# Designing a minibinder for gamma-aminobutyric acid receptor-associated protein

Target sequence: MKWAYKDENPFERRLAEGKKIRNKYPDRIPVIVEKHPTSRLKDLDKKKYLVPSDLTVGQFYFLIRKRIQLRPEESLFFFVNNVIPQTMTTMGQLYRDHFEEDLFLYIAYNDESVYGS

Starting binder: MDKMDRLMFGNNVEFRKEIYKVMDDFWEKYGKLFEKKLNGEPMTEEEFKRFVSGIAEMEERMDKIVEKYEALNQ

Every structure and effect on binding described here is a computed estimate, and none has been measured.

## The middle of the binding face

What does Met8Lys + Val52Ile + Glu59Ile do to the starting binder, our first reference? Met8 in helix 1 rests on the target's Leu63, while in helix 3 Val52 meets its Pro72 and Glu73 and Glu59 forms a salt bridge with its Arg65. The result is a large predicted loss, with no reliable bound structure. Putting a charge beside leucine or removing the salt bridge could hurt, but the edits cannot be separated.

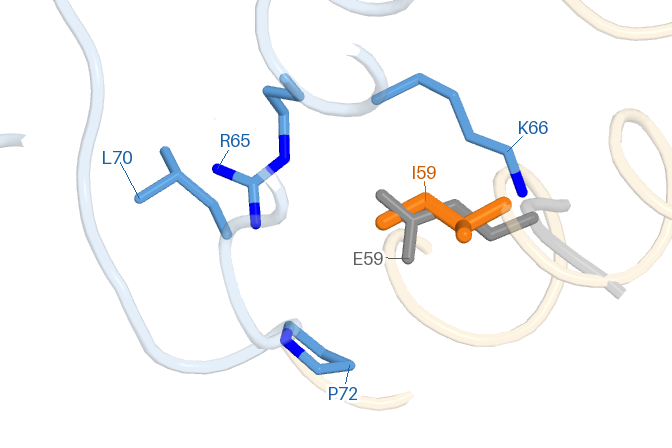
Glu59Ile overlaid on the earlier pose near Arg65 and Lys66, with the old side chain gray, the new one orange and target residues blue. Each close-up shows one of several predicted models, with close polar atoms joined by dashes; a bond that most other predictions lack is treated as absent in the text.

Can the binder take Phe26Leu? Phe26, in helix 2, lies against the target's Phe62. The edit is expected to reduce affinity. The binder's placement becomes uncertain, perhaps because leucine lacks the broad, flat face that suits an aromatic partner.

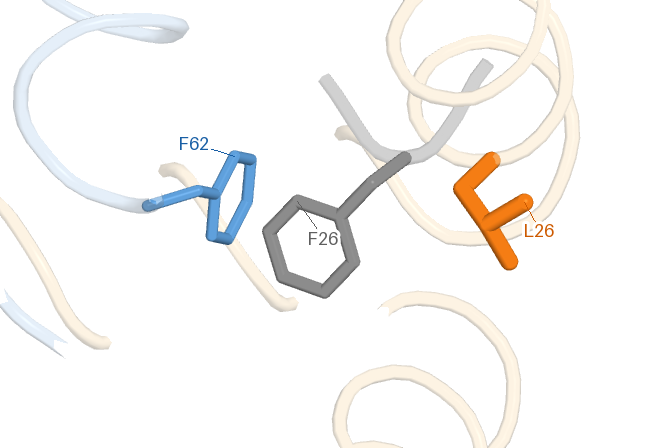
Phe26Leu beside the target's Phe62.

What about Phe9Ala + Phe26Leu? In the reference, Phe9 of helix 1 touches the target's Val51, and Phe26 its Phe62. This step gives a predicted loss. The binder shifts, and Ala9 makes a backbone hydrogen bond to the target's Arg28. Leu26 has no stable partner, Met23 leaves the target's Phe62, and Trp27 loses its hydrogen bond to the target's Gly58. New contacts along helix 1 apparently cannot pay for a looser center.

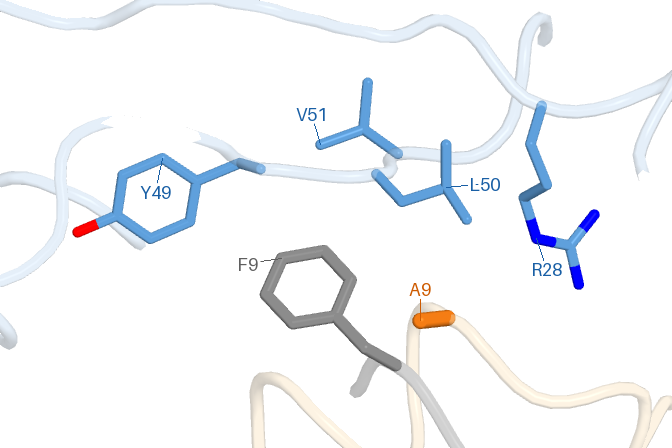
Phe9Ala near the target's Arg28, Leu50 and Val51.

How does Phe26Tyr fare? It adds a hydroxyl to the ring that meets the target's Phe62. A large loss is predicted, and no dependable pose emerges. The hydroxyl may lack room or a polar partner. Together with the leucine result, this suggests a site sensitive to both shape and polarity.

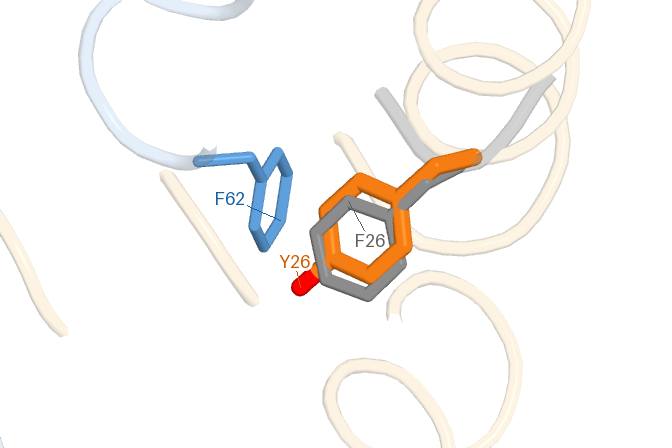
Phe26Tyr overlaid on the earlier pose beside the target's Phe62.

## Helix 1 and the tryptophan of helix 2

What follows from Phe9Tyr + Trp27Met? Phe9 contacts the target's Val51. Trp27 hydrogen-bonds to the backbone of the target's Gly58 and fits against that residue, Tyr61, Phe62 and Thr87. The pair is expected to reduce affinity and leaves the pose unresolved. Methionine offers neither tryptophan's ring nor its hydrogen-bond donor, a plausible cost, though Tyr9 may share the blame.

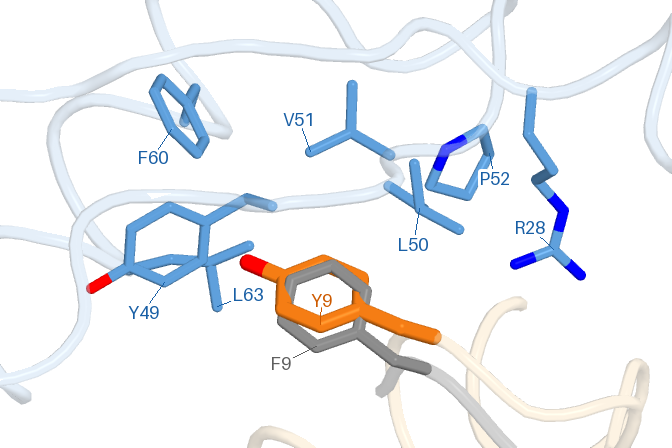
Phe9Tyr near the target's Leu50, Val51 and Pro52.

And Phe9Ile, which replaces the ring on the target's Val51 with a branched side chain? It is expected to enhance affinity and becomes the reference. Ile9 settles on the target's Leu50, the binder's backbone at positions 9 and 10 hydrogen-bonds to the target's Arg28, and Asp5 pairs with its Lys46. This reseating of helix 1 seems to outweigh Met8 leaving the target's Leu63 and Trp27 losing its hydrogen bond and its contact with the target's Tyr61.

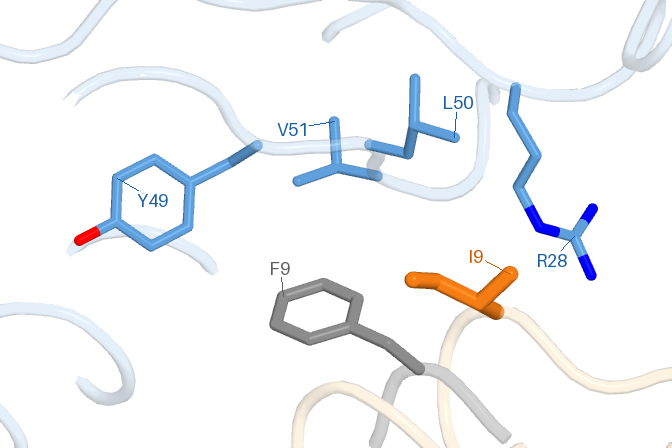
Phe9Ile near the target's Arg28, Leu50 and Val51.

## Helix 3 and the loop after helix 1

What happens with Phe48Lys? Phe48, in helix 3, covers the target's loop residues Pro72 and Glu73. The predicted loss is large, and the binder finds no convincing position. Lysine could in principle pair with the glutamate, but a ring stacked on proline, or supporting the binder's own fold, may matter more.

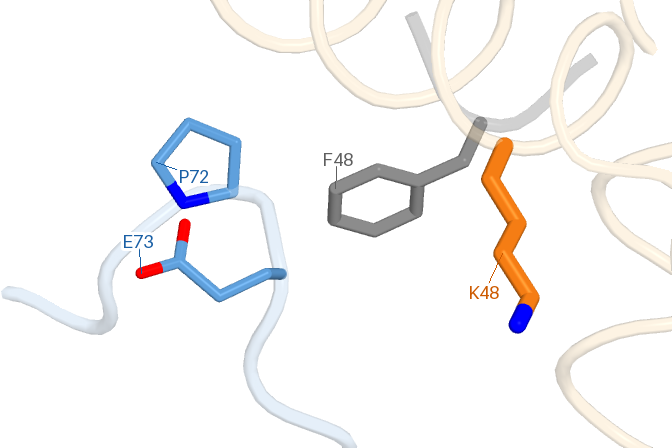
Phe48Lys beside the target's Pro72 and Glu73.

Where does Glu59Tyr lead? In this reference, the binder's Glu59 only grazes the target's Lys66. The edit is expected to reduce affinity sharply, with no trustworthy pose. Losing so faint a contact hardly explains that, although the ring might fit poorly in this arrangement.

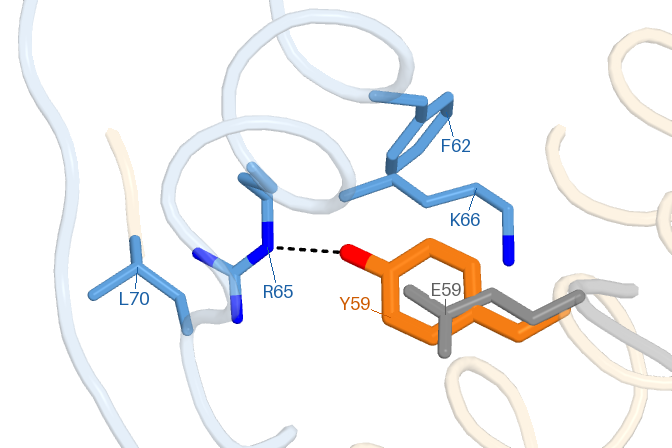
Glu59Tyr near the target's Phe62, Arg65, Lys66 and Leu70.

Does Asn11Asp make a difference? Asn11 sits in the loop after helix 1 and just brushes the target's Arg28. Predicted affinity is essentially unchanged, so the reference stays. Asp11 makes no lasting contact, which suggests that an opposite charge nearby adds little unless it is held against its partner.

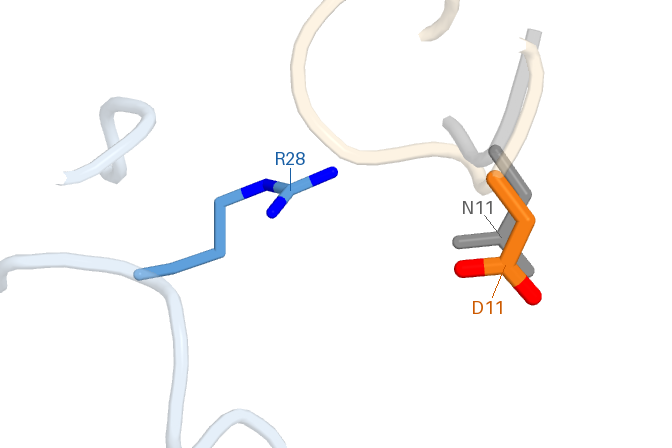
Asn11Asp near the target's Arg28.

What comes of Phe51His + Ile55Met in helix 3? Phe51 lightly touches the target's Arg65 and Pro72, and Ile55 its Phe62 and Arg65. This step brings a large predicted loss and no well-defined complex. Such light contacts explain little. A more polar ring or a more flexible chain might instead unsettle the binder's own helical packing.

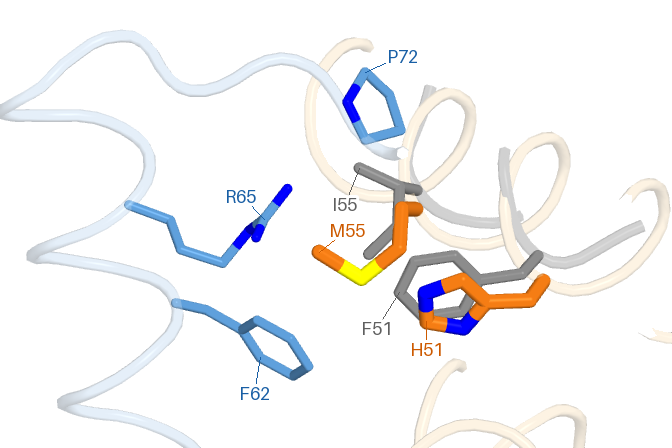
Phe51His + Ile55Met near the target's Phe62, Arg65 and Pro72.

## Position 9 and the ends of helix 2

How does the binder respond to Ile9Tyr? Ile9 lies on the target's Leu50, with its backbone bonded to the target's Arg28. Affinity is expected to fall steeply, and the pose is uncertain. The larger, more polar side chain may not fit the way helix 1 sits in this reference.

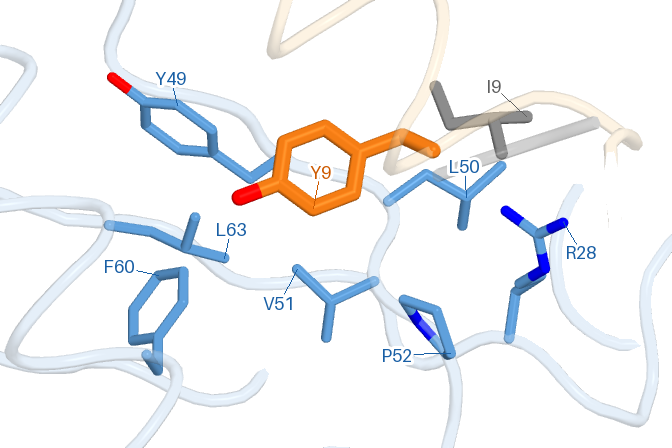
Ile9Tyr near the target's Arg28, Leu50 and Val51.

What does Leu38Ile change? Leu38, late in helix 2, contacts the target's Tyr61. The outcome is a large predicted loss. Ile38 still meets Tyr61 and adds the target's Thr87, to which the binder's Glu35 now hydrogen-bonds. Ile55 gains contact with the target's Phe62, but Trp27 loses it. That central loss, or isoleucine's poorer fit in a helix, may outweigh the additions.

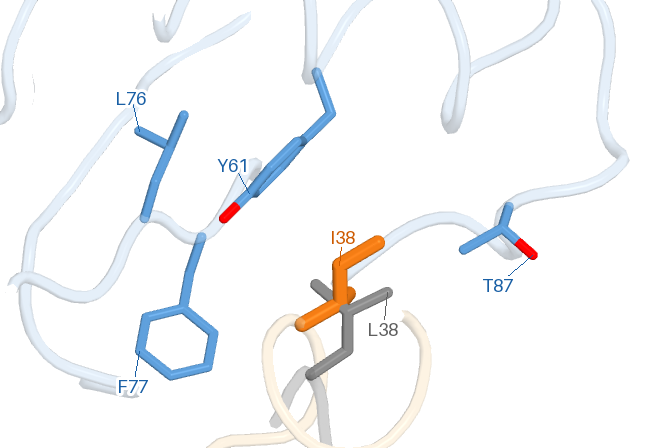
Leu38Ile near the target's Tyr61, Phe77 and Thr87.

What is the effect of Ile9Tyr + Arg16Lys? Ile9 contacts the target's Leu50 and Arg28, while Arg16, early in helix 2, rests on its Pro52 close to the like-charged Arg28. The pair yields a predicted gain and becomes the reference.

The binder shifts, Tyr9 hydrogen-bonds to the target's Lys46, and Lys16 has no persistent contact. Trp27 recovers the target's Gly58 backbone and Tyr61, and Phe34 reaches its Phe77, although Asp2, Met4 and Asp5 give up contacts. Since Ile9Tyr alone was a predicted loss, Arg16Lys makes the difference in this background. Lysine is still positive, so the likely benefit is moving that charge away from the target's Arg28.

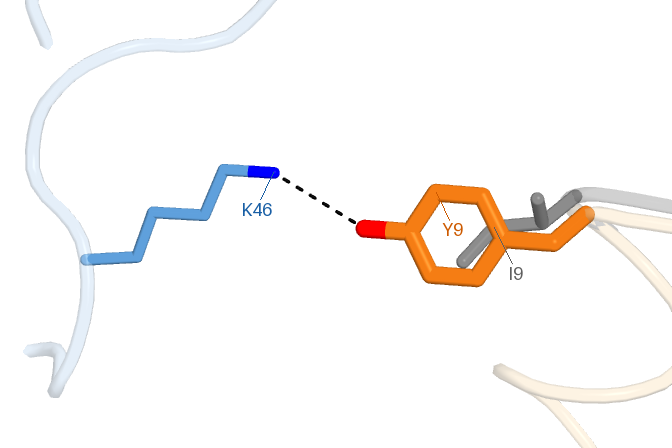
Ile9Tyr near the target's Lys46, with the old binder overlaid on the new pose.

## The N-terminal edge and the central patch

How does Asp2Pro + Asp5Leu + Asp24Asn turn out? The binder's Asp2 has no regular partner, Asp5 forms a salt bridge with the target's Arg67, and Asp24 hydrogen-bonds to its Gln59. A large predicted loss follows, without a reliable pose. Removing these negative charges probably suits the target's basic surface poorly, but no single edit can be blamed.

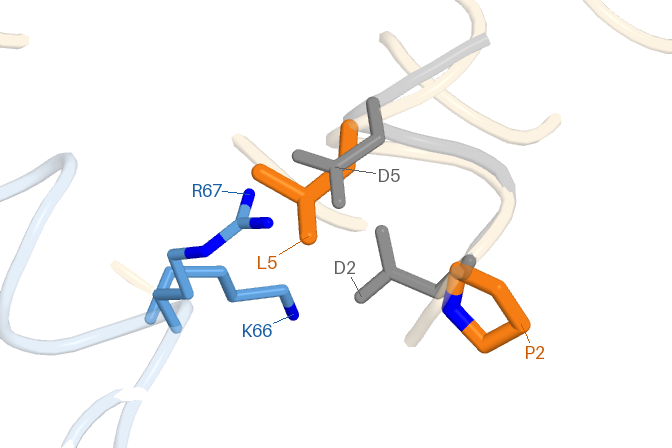
Asp2Pro + Asp5Leu overlaid on the earlier pose near the target's Lys66 and Arg67.

What about Trp27Val + Ala56Val + Met58Phe? Trp27 spans the target's Gly58, Tyr61, Phe62 and Thr87, while in helix 3 Ala56 meets its Pro72 and Met58 its Phe62. The combination is expected to reduce affinity greatly, and its placement is unclear. Valine could leave a gap where tryptophan was, and the other edits could crowd helix 3.

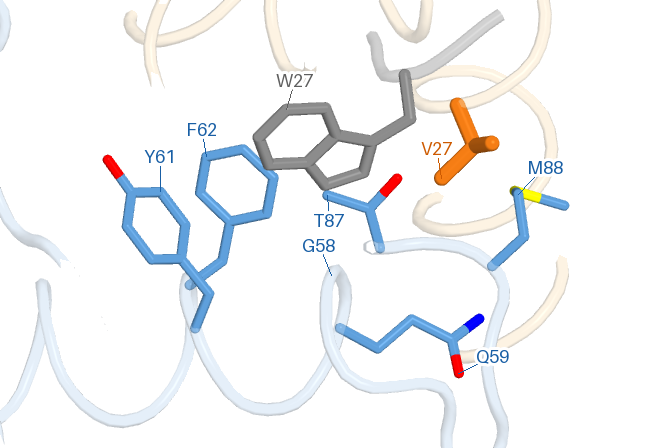
Trp27Val near the target's Gly58, Tyr61, Phe62 and Thr87.

Is Met8Phe a fit for helix 1? Met8 makes only glancing contact with the target's Leu63. The step produces a large predicted loss, with no settled binding mode. A rigid ring may be unable to adapt where flexible methionine can, though the contacts do not establish this.

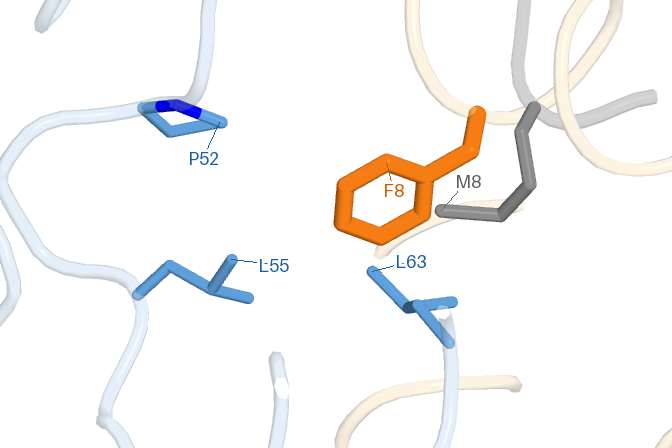
Met8Phe near the target's Pro52, Leu55 and Leu63.

And Met8Phe + Glu14Asp? Met8 skims the target's Leu63, and Glu14 in helix 2 holds no steady contact. Again the predicted loss is large and the pose unreliable. Shortening the acidic side chain evidently does not offset the cost already seen for Met8Phe alone.

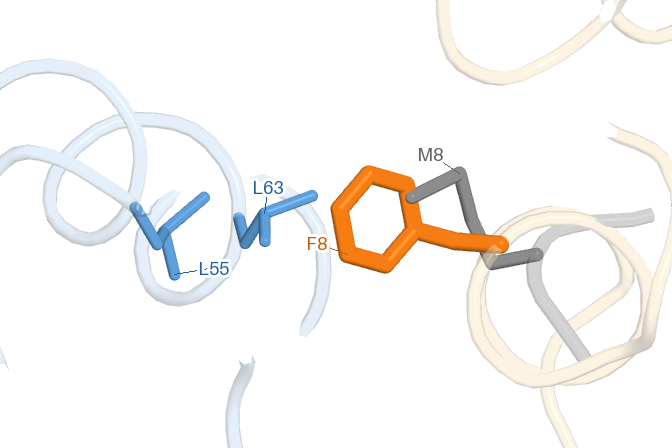
Met8Phe near the target's Leu55 and Leu63.

## Aromatic positions around the rim

What does Tyr9Phe + Phe34Trp + Glu59Tyr do? Tyr9 hydrogen-bonds to the target's Lys46, Phe34 lies against its Tyr61, Phe77 and Thr87, and Glu59 pairs with its Arg65. Together the edits are expected to enhance affinity, and they form the new reference.

Phe9 just reaches the target's Leu50, Trp34 keeps its Tyr61 and Phe77, and Ile55 leaves its Arg65. Tyr59 hydrogen-bonds to the target's Arg65 and Leu70 backbone while resting on its Lys66 and Pro72. Tyrosine's mix of ring and hydroxyl plausibly suits this partly polar site. Still, the credit cannot be divided here, and Glu59Tyr alone was a large predicted loss in an earlier reference.

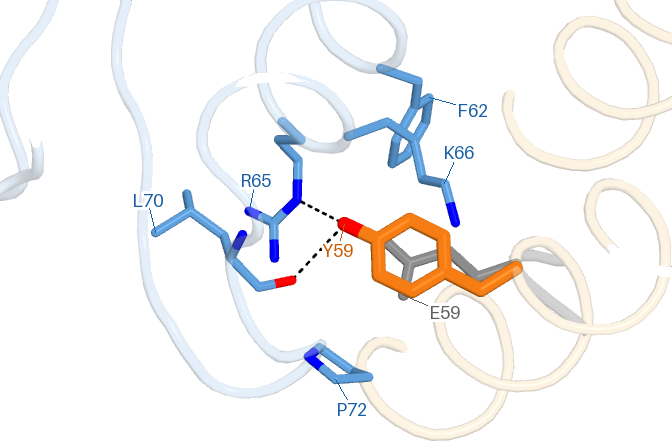
Glu59Tyr near the target's Arg65, Lys66, Leu70 and Pro72.

What happens with Phe9Tyr in this setting? Phe9 has only a faint contact with the target's Leu50. The edit gives a predicted loss, so Phe9 stays. Tyr9 regains the hydrogen bond to the target's Lys46, but Met8 comes off its Leu63. An exposed hydrogen bond may be worth less than that hydrophobic contact.

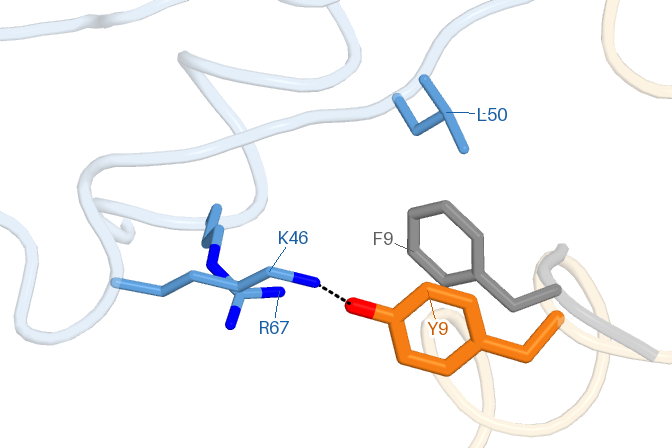
Phe9Tyr near the target's Lys46, Leu50 and Arg67.

## What this target wants

The best design carries Arg16Lys + Phe34Trp + Glu59Tyr, with position 9 back at phenylalanine. It shows a large predicted gain over the start and a confidently modelled interface.

Final binder: MDKMDRLMFGNNVEFKKEIYKVMDDFWEKYGKLWEKKLNGEPMTEEEFKRFVSGIAEMYERMDKIVEKYEALNQ

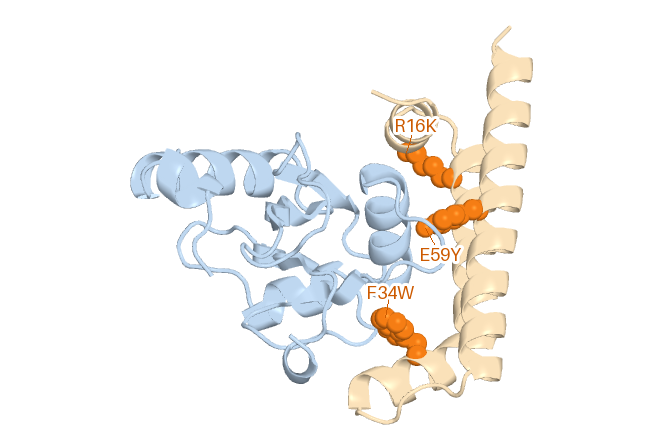
The final complex, with the target pale blue, the binder pale orange and side chains that differ from the start as orange spheres.

The predictions favor a hydrophobic center around the target's Phe62, built from the binder's Met23, Phe26, Trp27, Ile55 and Met58. Position 26 prefers phenylalanine to leucine or tyrosine. Trp27 supplies both a broad ring and a hydrogen bond to the target's Gly58 backbone, though its replacements were tested only alongside other edits.

Around that center, the favored design sets Trp34 and Leu38 near the target's Phe77, Tyr20 on its Leu55, and flexible Met8 on its Leu63. Val52, Ala56 and Tyr59 cover the target's Pro72. At the polar rim, Asp5 and Asp63 pair with the target's Arg67 and Lys66, and Asp24 hydrogen-bonds to its Gln59.

The predictions argue against phenylalanine at binder position 8, isoleucine at 38, lysine at 48 and stripping the rim of its acidic residues. They favor lysine over arginine at 16, at least alongside Tyr9. The preferred side chains at 9 and 59 depend on the rest of the binder, so edits there are best judged together with the pose they produce.